# A nanobody against a Cellulomonas DUF86 protein

The target is a DUF86 domain-containing protein from Cellulomonas, possibly a single domain of it.

Target sequence: MKRTTTDLADDALEHLTLIRRYVGEYGLDEEVALDAVALHLSSALDCIGKMPAADRDAACGSEWPQIRSLRNRIAHGYLWIEADVVRGVVREHLDGLEQRLVALVARPDPDV

The site is almost entirely helical, and the binder is a 112-residue nanobody.

Starting binder sequence: EVQLVESGGGLVQAGGSLRLSCVASGIDISNRFMAWYRQPPGNERDWVATIYDGRTFYADSVKGRFTVSRDNAKNTLYLQMNSLEPEDTATYYCWDHKDNIWGQGTLVTVSS

Co-folded model of the target and the binder:
């Protein structure tokens, strides 16, 4: 059975929660914490990349050129992301991505 | 075993305030994805607000007027509704995402 958009969004949100914990505890300057943040960011974007195109676009927003580029790099199998890109996503885009993933999980579905 | 029981609904004049409660049993709601929905008479159920891991999210129609919160000691989810309008008239439901459990609802009627 294919995972639903709700399942994938739920998994992505768990990764974002871990990102927030690492950032809250260590900040974005610690190399070890930043590596953990990058791994979880890559994992969240992989979940989003598996969604149907309409849902994937809803999660990423048409005004997020950076996040689209990052998603494309992850779709090509990259496991790590440059530090400045990771810092930028966390500082500028994490809240918006979380909001849109929450909206995907919160959609009414009488069968779920 | 899991139950969600809403309360606090009633008749209120436009511009008034009301606080809804959702008491959970059979689960610990700390850090869970929990939401409020509402169903206006003769319409489909609409998302109102979500709380997830201490963060809150709102539909545009209620942003700035409604506040979702959680009291872990009482295992209770709240919805504080201010500046109520007749369009807010609906049965309000509490929802737990993980177990897909709904409460029975509490009716809010806002008179002009």
């Amino acid at each position: 059975m294919k995972r639903t958009t709700t399942d994938l969004a739920d998994d992505a949100l768990e990764h974002l929660t871990l990102i927030r914990r690492y950032v809250g505890e260590y900040g974005l300057d610690e190399e070890v914490a930043l590596d953990a943040v990058a791994l979880h960011l890559s994992s969240a974007l992989d979940c989003i990349g598996k969604m149907p195109a309409a849902d994937r676009d809803a999660a990423c927003g048409s005004e997020w050129p950076q996040i689209r580029s990052l998603r494309n790099r992850i779709a090509h199998g990259y496991l790590w992301i440059e530090a400045d890109v990771v810092r930028g996503v966390v500082r500028e885009h994490l809240d918006g991505l979380e909001q849109r993933l929450v909206a995907l999980v919160a959609r009414p579905d009488p069968d779920v | 075993e899991v139950q969600l029981v809403e309360s606090g609904g009633g008749l209120v004049q436009a511009g008034g305030s009301l606080r809804l409660s959702c008491v959970a049993s059979g689960i610990d709601i700390s850090n869970r994805f929990m939401a409020w929905y509402r169903q206006p008479p003769g319409n489909e159920r609409d998302w109102v607000a979500t709380i997830y891991d201490g963060r809150t999210f709102y539909a545009d129609s209620v942003k700035g007027r409604f506040t979702v919160s959680r009291d872990n000691a009482k295992n209770t989810l709240y919805l504080q509704m201010n500046s109520l309008e007749p369009e807010d008239t609906a049965t309000y439901y509490c929802w737990d995402h993980k177990d897909n459990i709904w409460g029975q609802g509490t009716l809010v009627t806002v008179s002009s």

Numbering runs sequentially along each chain and follows no antibody scheme. On the target, L13, V102, A103, V105 and A106 offer a hydrophobic surface, accompanied by acidic D10, E14 and E98, basic R20 and R21, and polar T17 and Q99. All structures and binding outcomes here come from computation, with nothing measured. Each design adds mutations to the running best, initially the starting sequence.

## CDR2 and its CDR1 neighbour

For the T50H, D53N variant, we'd expect weaker binding than the running best's. In the binder's CDR2, T50 rests on target V102 and D53 forms a salt bridge with target R21. Histidine may crowd the valine, and asparagine gives up the charge, but the variant cannot be placed reliably, so its contacts are unknown.

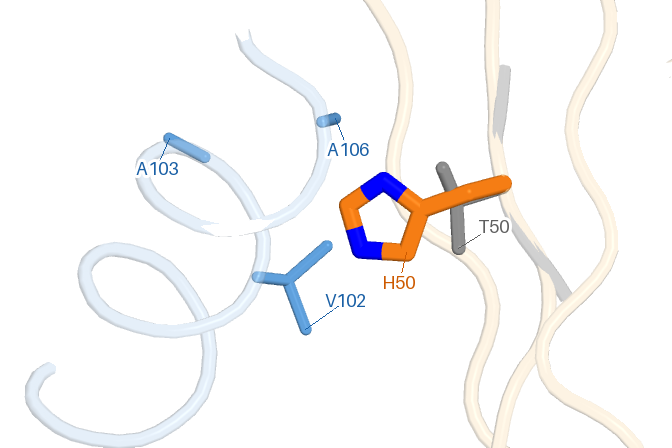
T50H, overlaid on the earlier pose near target V102, A103 and A106, with the old side chain gray, the new one orange and target residues blue. These views use one predicted model apiece and draw its polar contacts as dashes; the text follows the consensus of the predictions, so the two can differ.

F33T with Y52F leaves the nanobody a weaker binder in the prediction. Binder F33, in CDR1, covers target V102, V105 and A106, while binder Y52 lies against target L13 and hydrogen-bonds to its backbone and to T17. The new arrangement is uncertain, though threonine offers less hydrophobic surface and phenylalanine lacks the hydrogen-bonding hydroxyl.

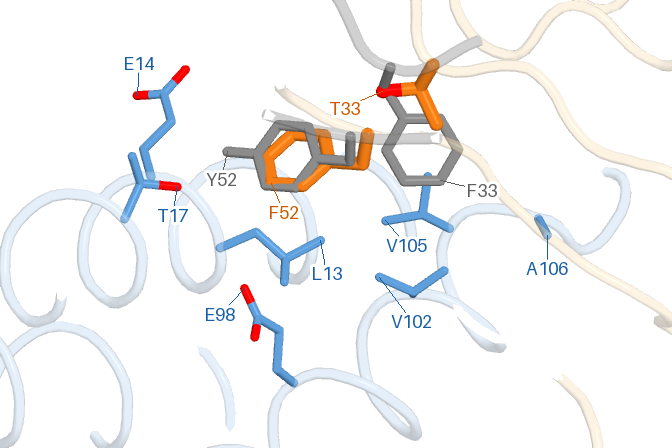
Y52F and F33T, with target L13, T17, V102, V105 and A106.

The predicted effect of F33Y and D53Y on affinity is detrimental. One adds a hydroxyl to a ring that sits on hydrophobic target residues; the other replaces the partner of target R21 with a bulky, neutral ring. Either could be costly, and no dependable complex emerges to tell us which.

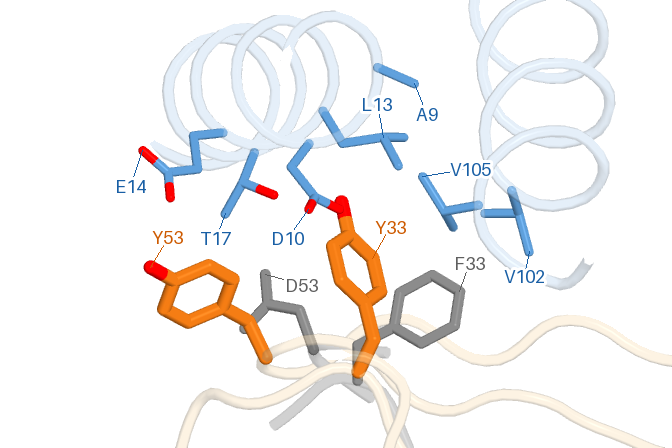
F33Y and D53Y, with target L13, T17, V102 and V105.

Judged against the running best, T50L with D53V reduces modelled binding. Leucine might seem a natural partner for target V102, but it needs more room than threonine, and valine cannot pair with target R21. With the binding geometry unresolved, both explanations remain inferences.

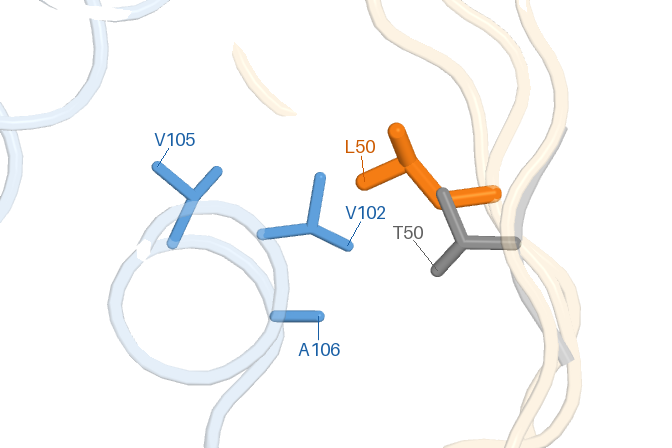
T50L beside target V102, V105 and A106.

## The charged contacts and the hydrophobic patch

R55I and H97R are predicted to make the binder looser than the running best. Binder R55 forms salt bridges with target D95 and E98, despite lying against the like-charged R20. In CDR3, H97 hydrogen-bonds to target D10 and touches V105. The variant's placement is unclear, but removing the repulsion may not repay the lost salt bridges, and arginine may fit poorly where histidine sat.

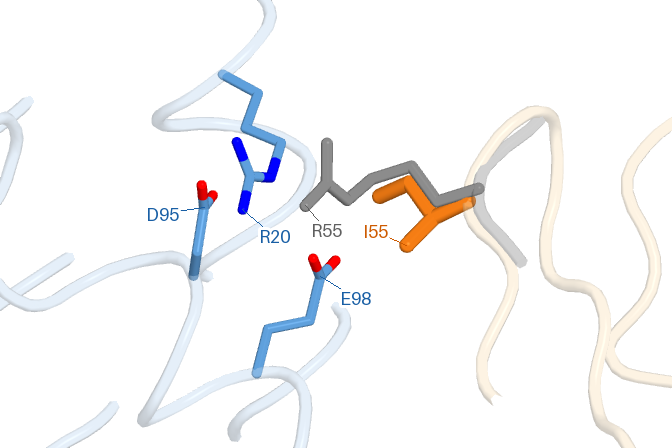
R55I, overlaid on the earlier pose, with target R20, D95 and E98.

With F57I and Y58L, we'd expect binding to fall below the running best's. Binder F57 spreads across target E98, Q99 and V102, whereas Y58 only grazes Q99. Isoleucine probably cannot cover the same area as a flat ring, although there is no trustworthy structure to check.

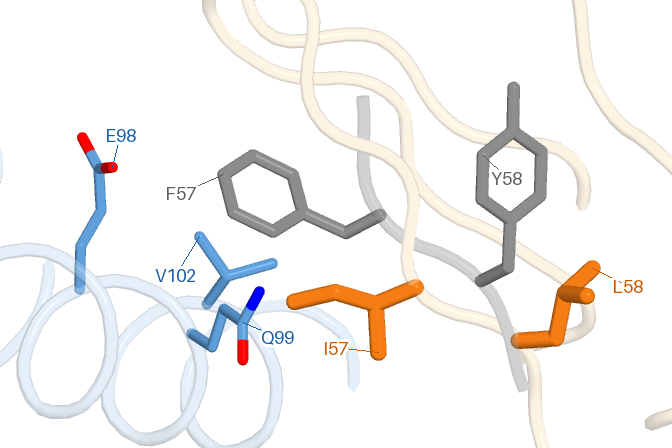
F57I and Y58L, with target E98, Q99 and V102.

F33Y with Y58L leaves a weaker predicted binder. The first alters the ring over target V102, V105 and A106, and the second a marginal contact with target Q99. The new contacts are undetermined, and since neither mutation appears alone, we cannot divide the blame.

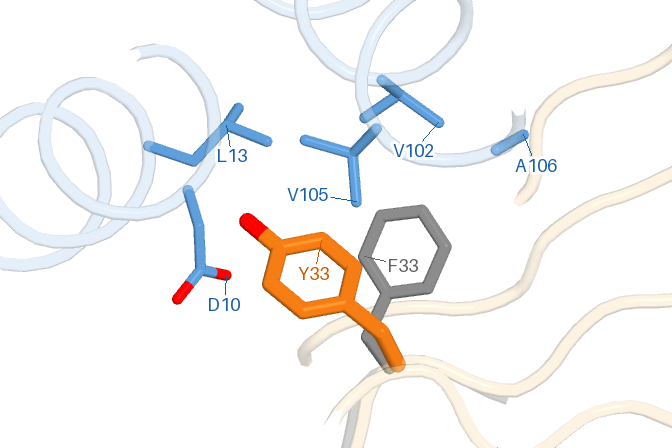
F33Y among target D10, L13, V102, V105 and A106.

The computed effect of N31D and Y52R on affinity is beneficial. Binder R52 still lies against target L13 and hydrogen-bonds to T17, but trades tyrosine's bond to the L13 backbone for a salt bridge with E14. Arginine's long aliphatic stem and charged tip plausibly suit this mixed surface. Elsewhere, binder Y37 gains packing against target A106, while binder F33 loses target V102. Binder position 31 has no persistent contact before or after, so Y52R is the likelier contributor, though it is not isolated. Both mutations enter the running best.

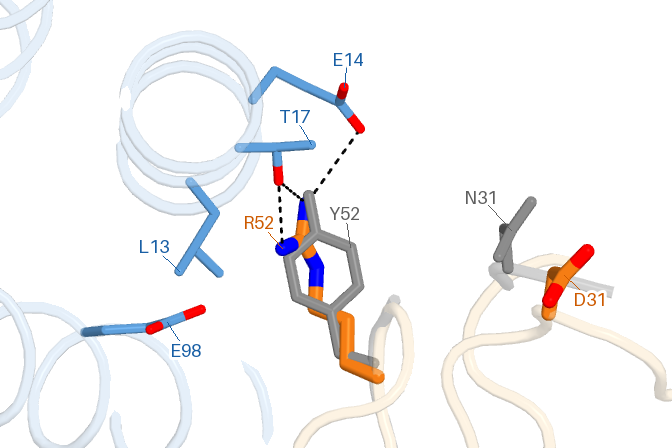
Y52R and N31D, with target L13, E14, T17 and E98.

## Along the target helix from E98 to V105

Against this new running best, the predicted effect of F57L and Y58F is a reduction in binding. Binder Y58 now makes a backbone hydrogen bond to target Q99, which phenylalanine could in principle keep. That points tentatively to losing the F57 ring over target E98, Q99 and V102, but the variant has no well-defined orientation.

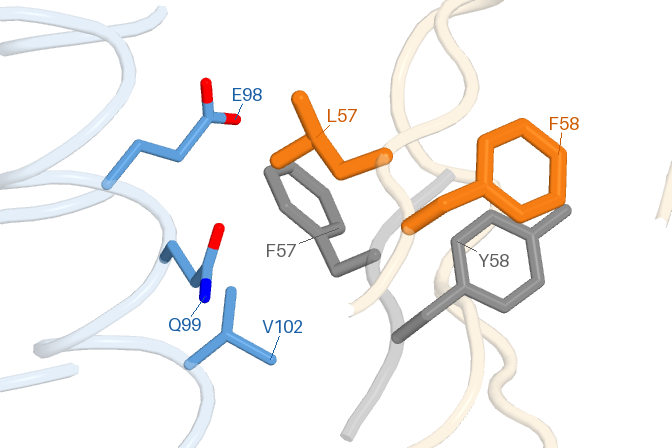
F57L and Y58F, with target E98, Q99 and V102.

Y58F with H97D is expected to loosen binding relative to the running best. Binder H97 hydrogen-bonds to target D10, so aspartate could bring two negative charges together. The modelled complex is too uncertain to confirm that, or to show whether binder position 58 still reaches target Q99.

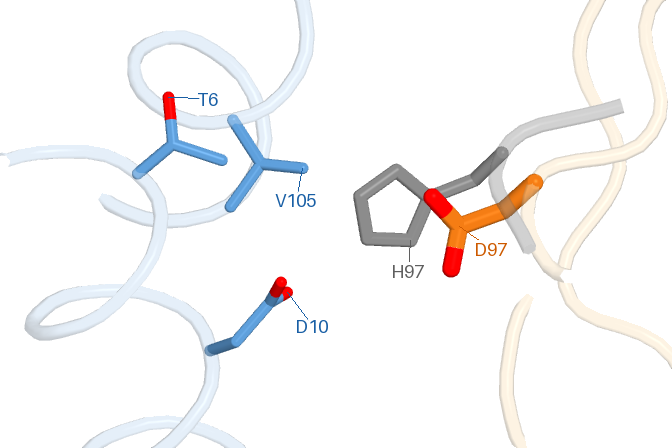
H97D near target T6, D10 and V105.

For T50L with R55Y, we'd expect much weaker binding than the running best's. Tyrosine cannot reproduce the salt bridges from binder R55 to target D95 and E98, and leucine again adds bulk against target V102. No convincing docking arrangement emerges, so this reading rests on the old contacts.

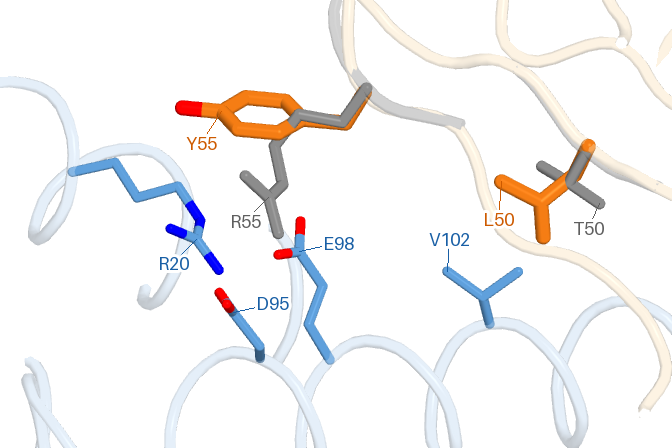
R55Y and T50L, overlaid on the earlier pose, with target R20, D95, E98 and V102.

D53A and R55W leave the nanobody a far weaker binder by prediction. In the running best, binder D53 only brushes target T17, so suspicion falls more on R55W. Tryptophan offers plenty of surface but no charge for target D95 and E98; where it would settle is unresolved.

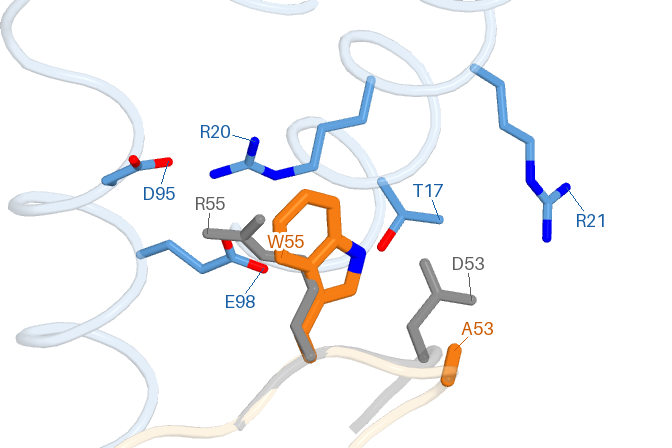
R55W and D53A, overlaid on the earlier pose, with target T17, R20, R21, D95 and E98.

The expected effect of T50Q and F57Y on affinity is strongly detrimental. Binder T50 and F57 both lean on target V102. A longer polar side chain and an extra hydroxyl may be hard to accommodate around one valine, though the variant's own contacts cannot be read reliably.

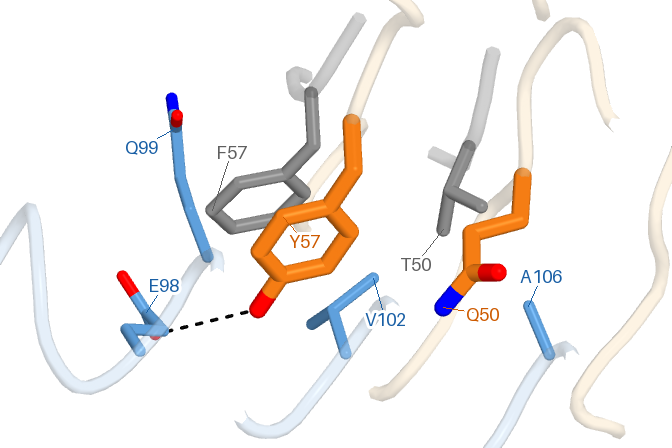
F57Y and T50Q, with target E98, Q99, V102 and A106.

Compared with the running best, F33L with T50N brings a large reduction in computed binding. Binder F33 sits on target V105, and T50 on target V102. Leucine stays hydrophobic but loses the ring's shape, while asparagine replaces threonine's methyl and hydroxyl with an amide. Poorer packing is a reasonable guess without a credible pose.

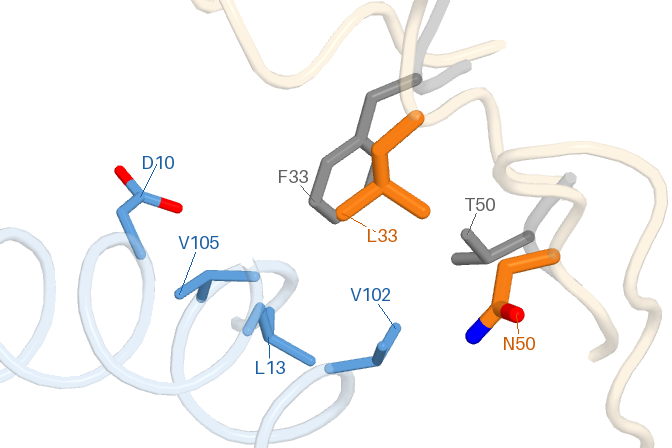
F33L and T50N, with target D10, L13, V102 and V105.

## CDR3 and the surface around target V105

D28T and W95R are predicted to make the binder much tighter than the running best. Their direct contacts do not explain why: binder position 28 has no lasting target contact either way, and binder R95 just skims target V105, as tryptophan did. The pair makes the nanobody more positive, which might suit the site's acidic residues, or it may influence loop conformation. Both mutations are carried forward.

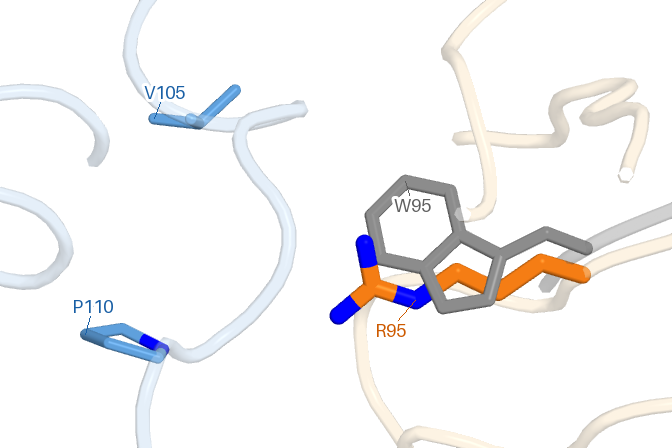
W95R near target V105 and P110.

For the D53G, R95W variant, we'd expect binding far below the new running best's. There, binder D53 again forms a salt bridge with target R21, whereas glycine makes no consistent contact. Binder position 95 remains at the fringe of target V105. The result fits a useful role for arginine, but the simultaneous loss of the salt bridge prevents us from assigning it credit.

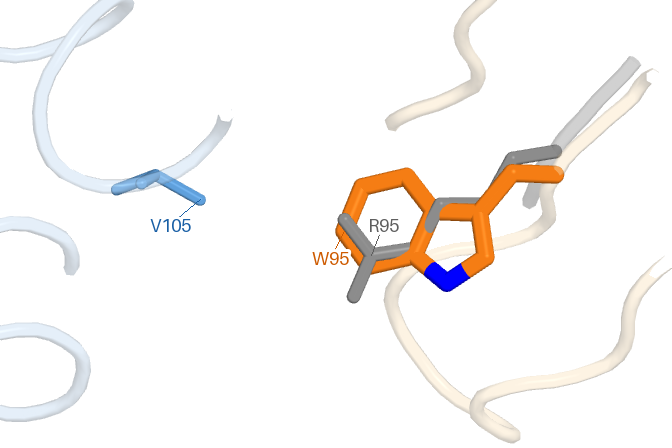
R95W beside target V105.

F57L with H97Y leaves a much weaker predicted binder. Leucine again removes the ring spanning target E98, Q99 and V102. Binder H97 now nestles against target D10 and V105 while hydrogen-bonding to D10, a fit that the larger tyrosine may not reproduce. The variant's position on the target remains uncertain.

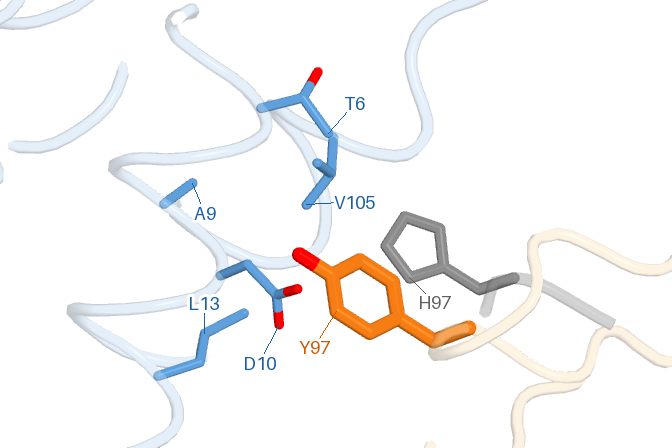
H97Y among target T6, A9, D10, L13 and V105.

The modelled effect of F33K and T50W on affinity is severely detrimental. Lysine brings a charge to the hydrophobic contact with target V105, and tryptophan puts the largest side chain where threonine met target V102. Charge burial and crowding are plausible costs, although no reliable structure shows them.

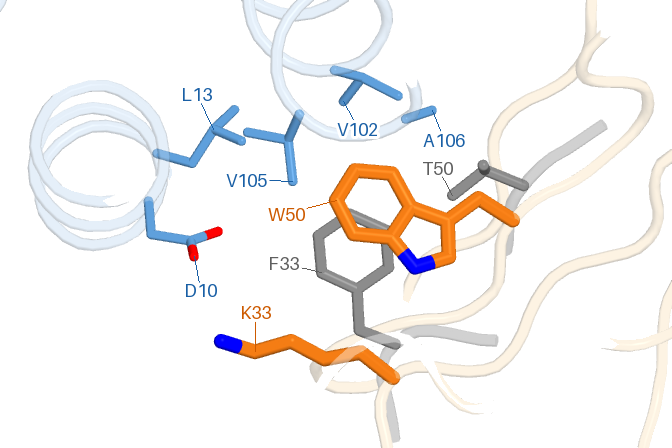
T50W and F33K, with target L13, V102, V105 and A106.

## The whole interface

The overall best design carries D28T, N31D, Y52R and W95R. It is predicted to bind far better than the start, with moderate confidence in the modelled interface.

Final binder sequence: EVQLVESGGGLVQAGGSLRLSCVASGITISDRFMAWYRQPPGNERDWVATIRDGRTFYADSVKGRFTVSRDNAKNTLYLQMNSLEPEDTATYYCRDHKDNIWGQGTLVTVSS

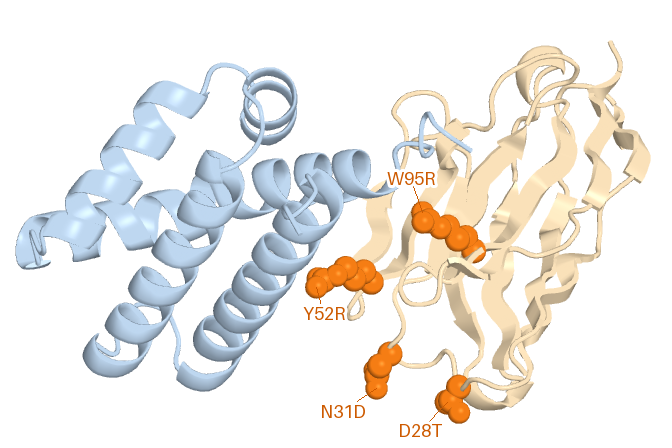
The final complex, with the target pale blue, the binder pale orange and the side chains that differ from the start as orange spheres.

The predictions favor a binder that covers the target's hydrophobic patch with aromatic rings and one compact side chain. Binder F33 meets target V105, F57 spans target E98, Q99 and V102, and the small T50 fits against V102. The unmutated framework also takes part: W47 covers target V102, A103 and A106, while Y37 touches A106 and hydrogen-bonds to its backbone.

Around that patch, they favor complementary charges and hydrogen bonds: binder R52 with target E14 and T17, binder D53 with target R21, binder R55 with target E98, and binder H97 with target D10. Binder Y58 adds a backbone hydrogen bond to target Q99. The binder's T28 and R95 are favored together, for reasons their contacts leave open.

Because every mutation came in a pair, the cautions are provisional. The predictions disfavor designs that enlarge binder T50, replace the rings of F33, F57, Y58 or H97, or strip the charge from D53 or R55.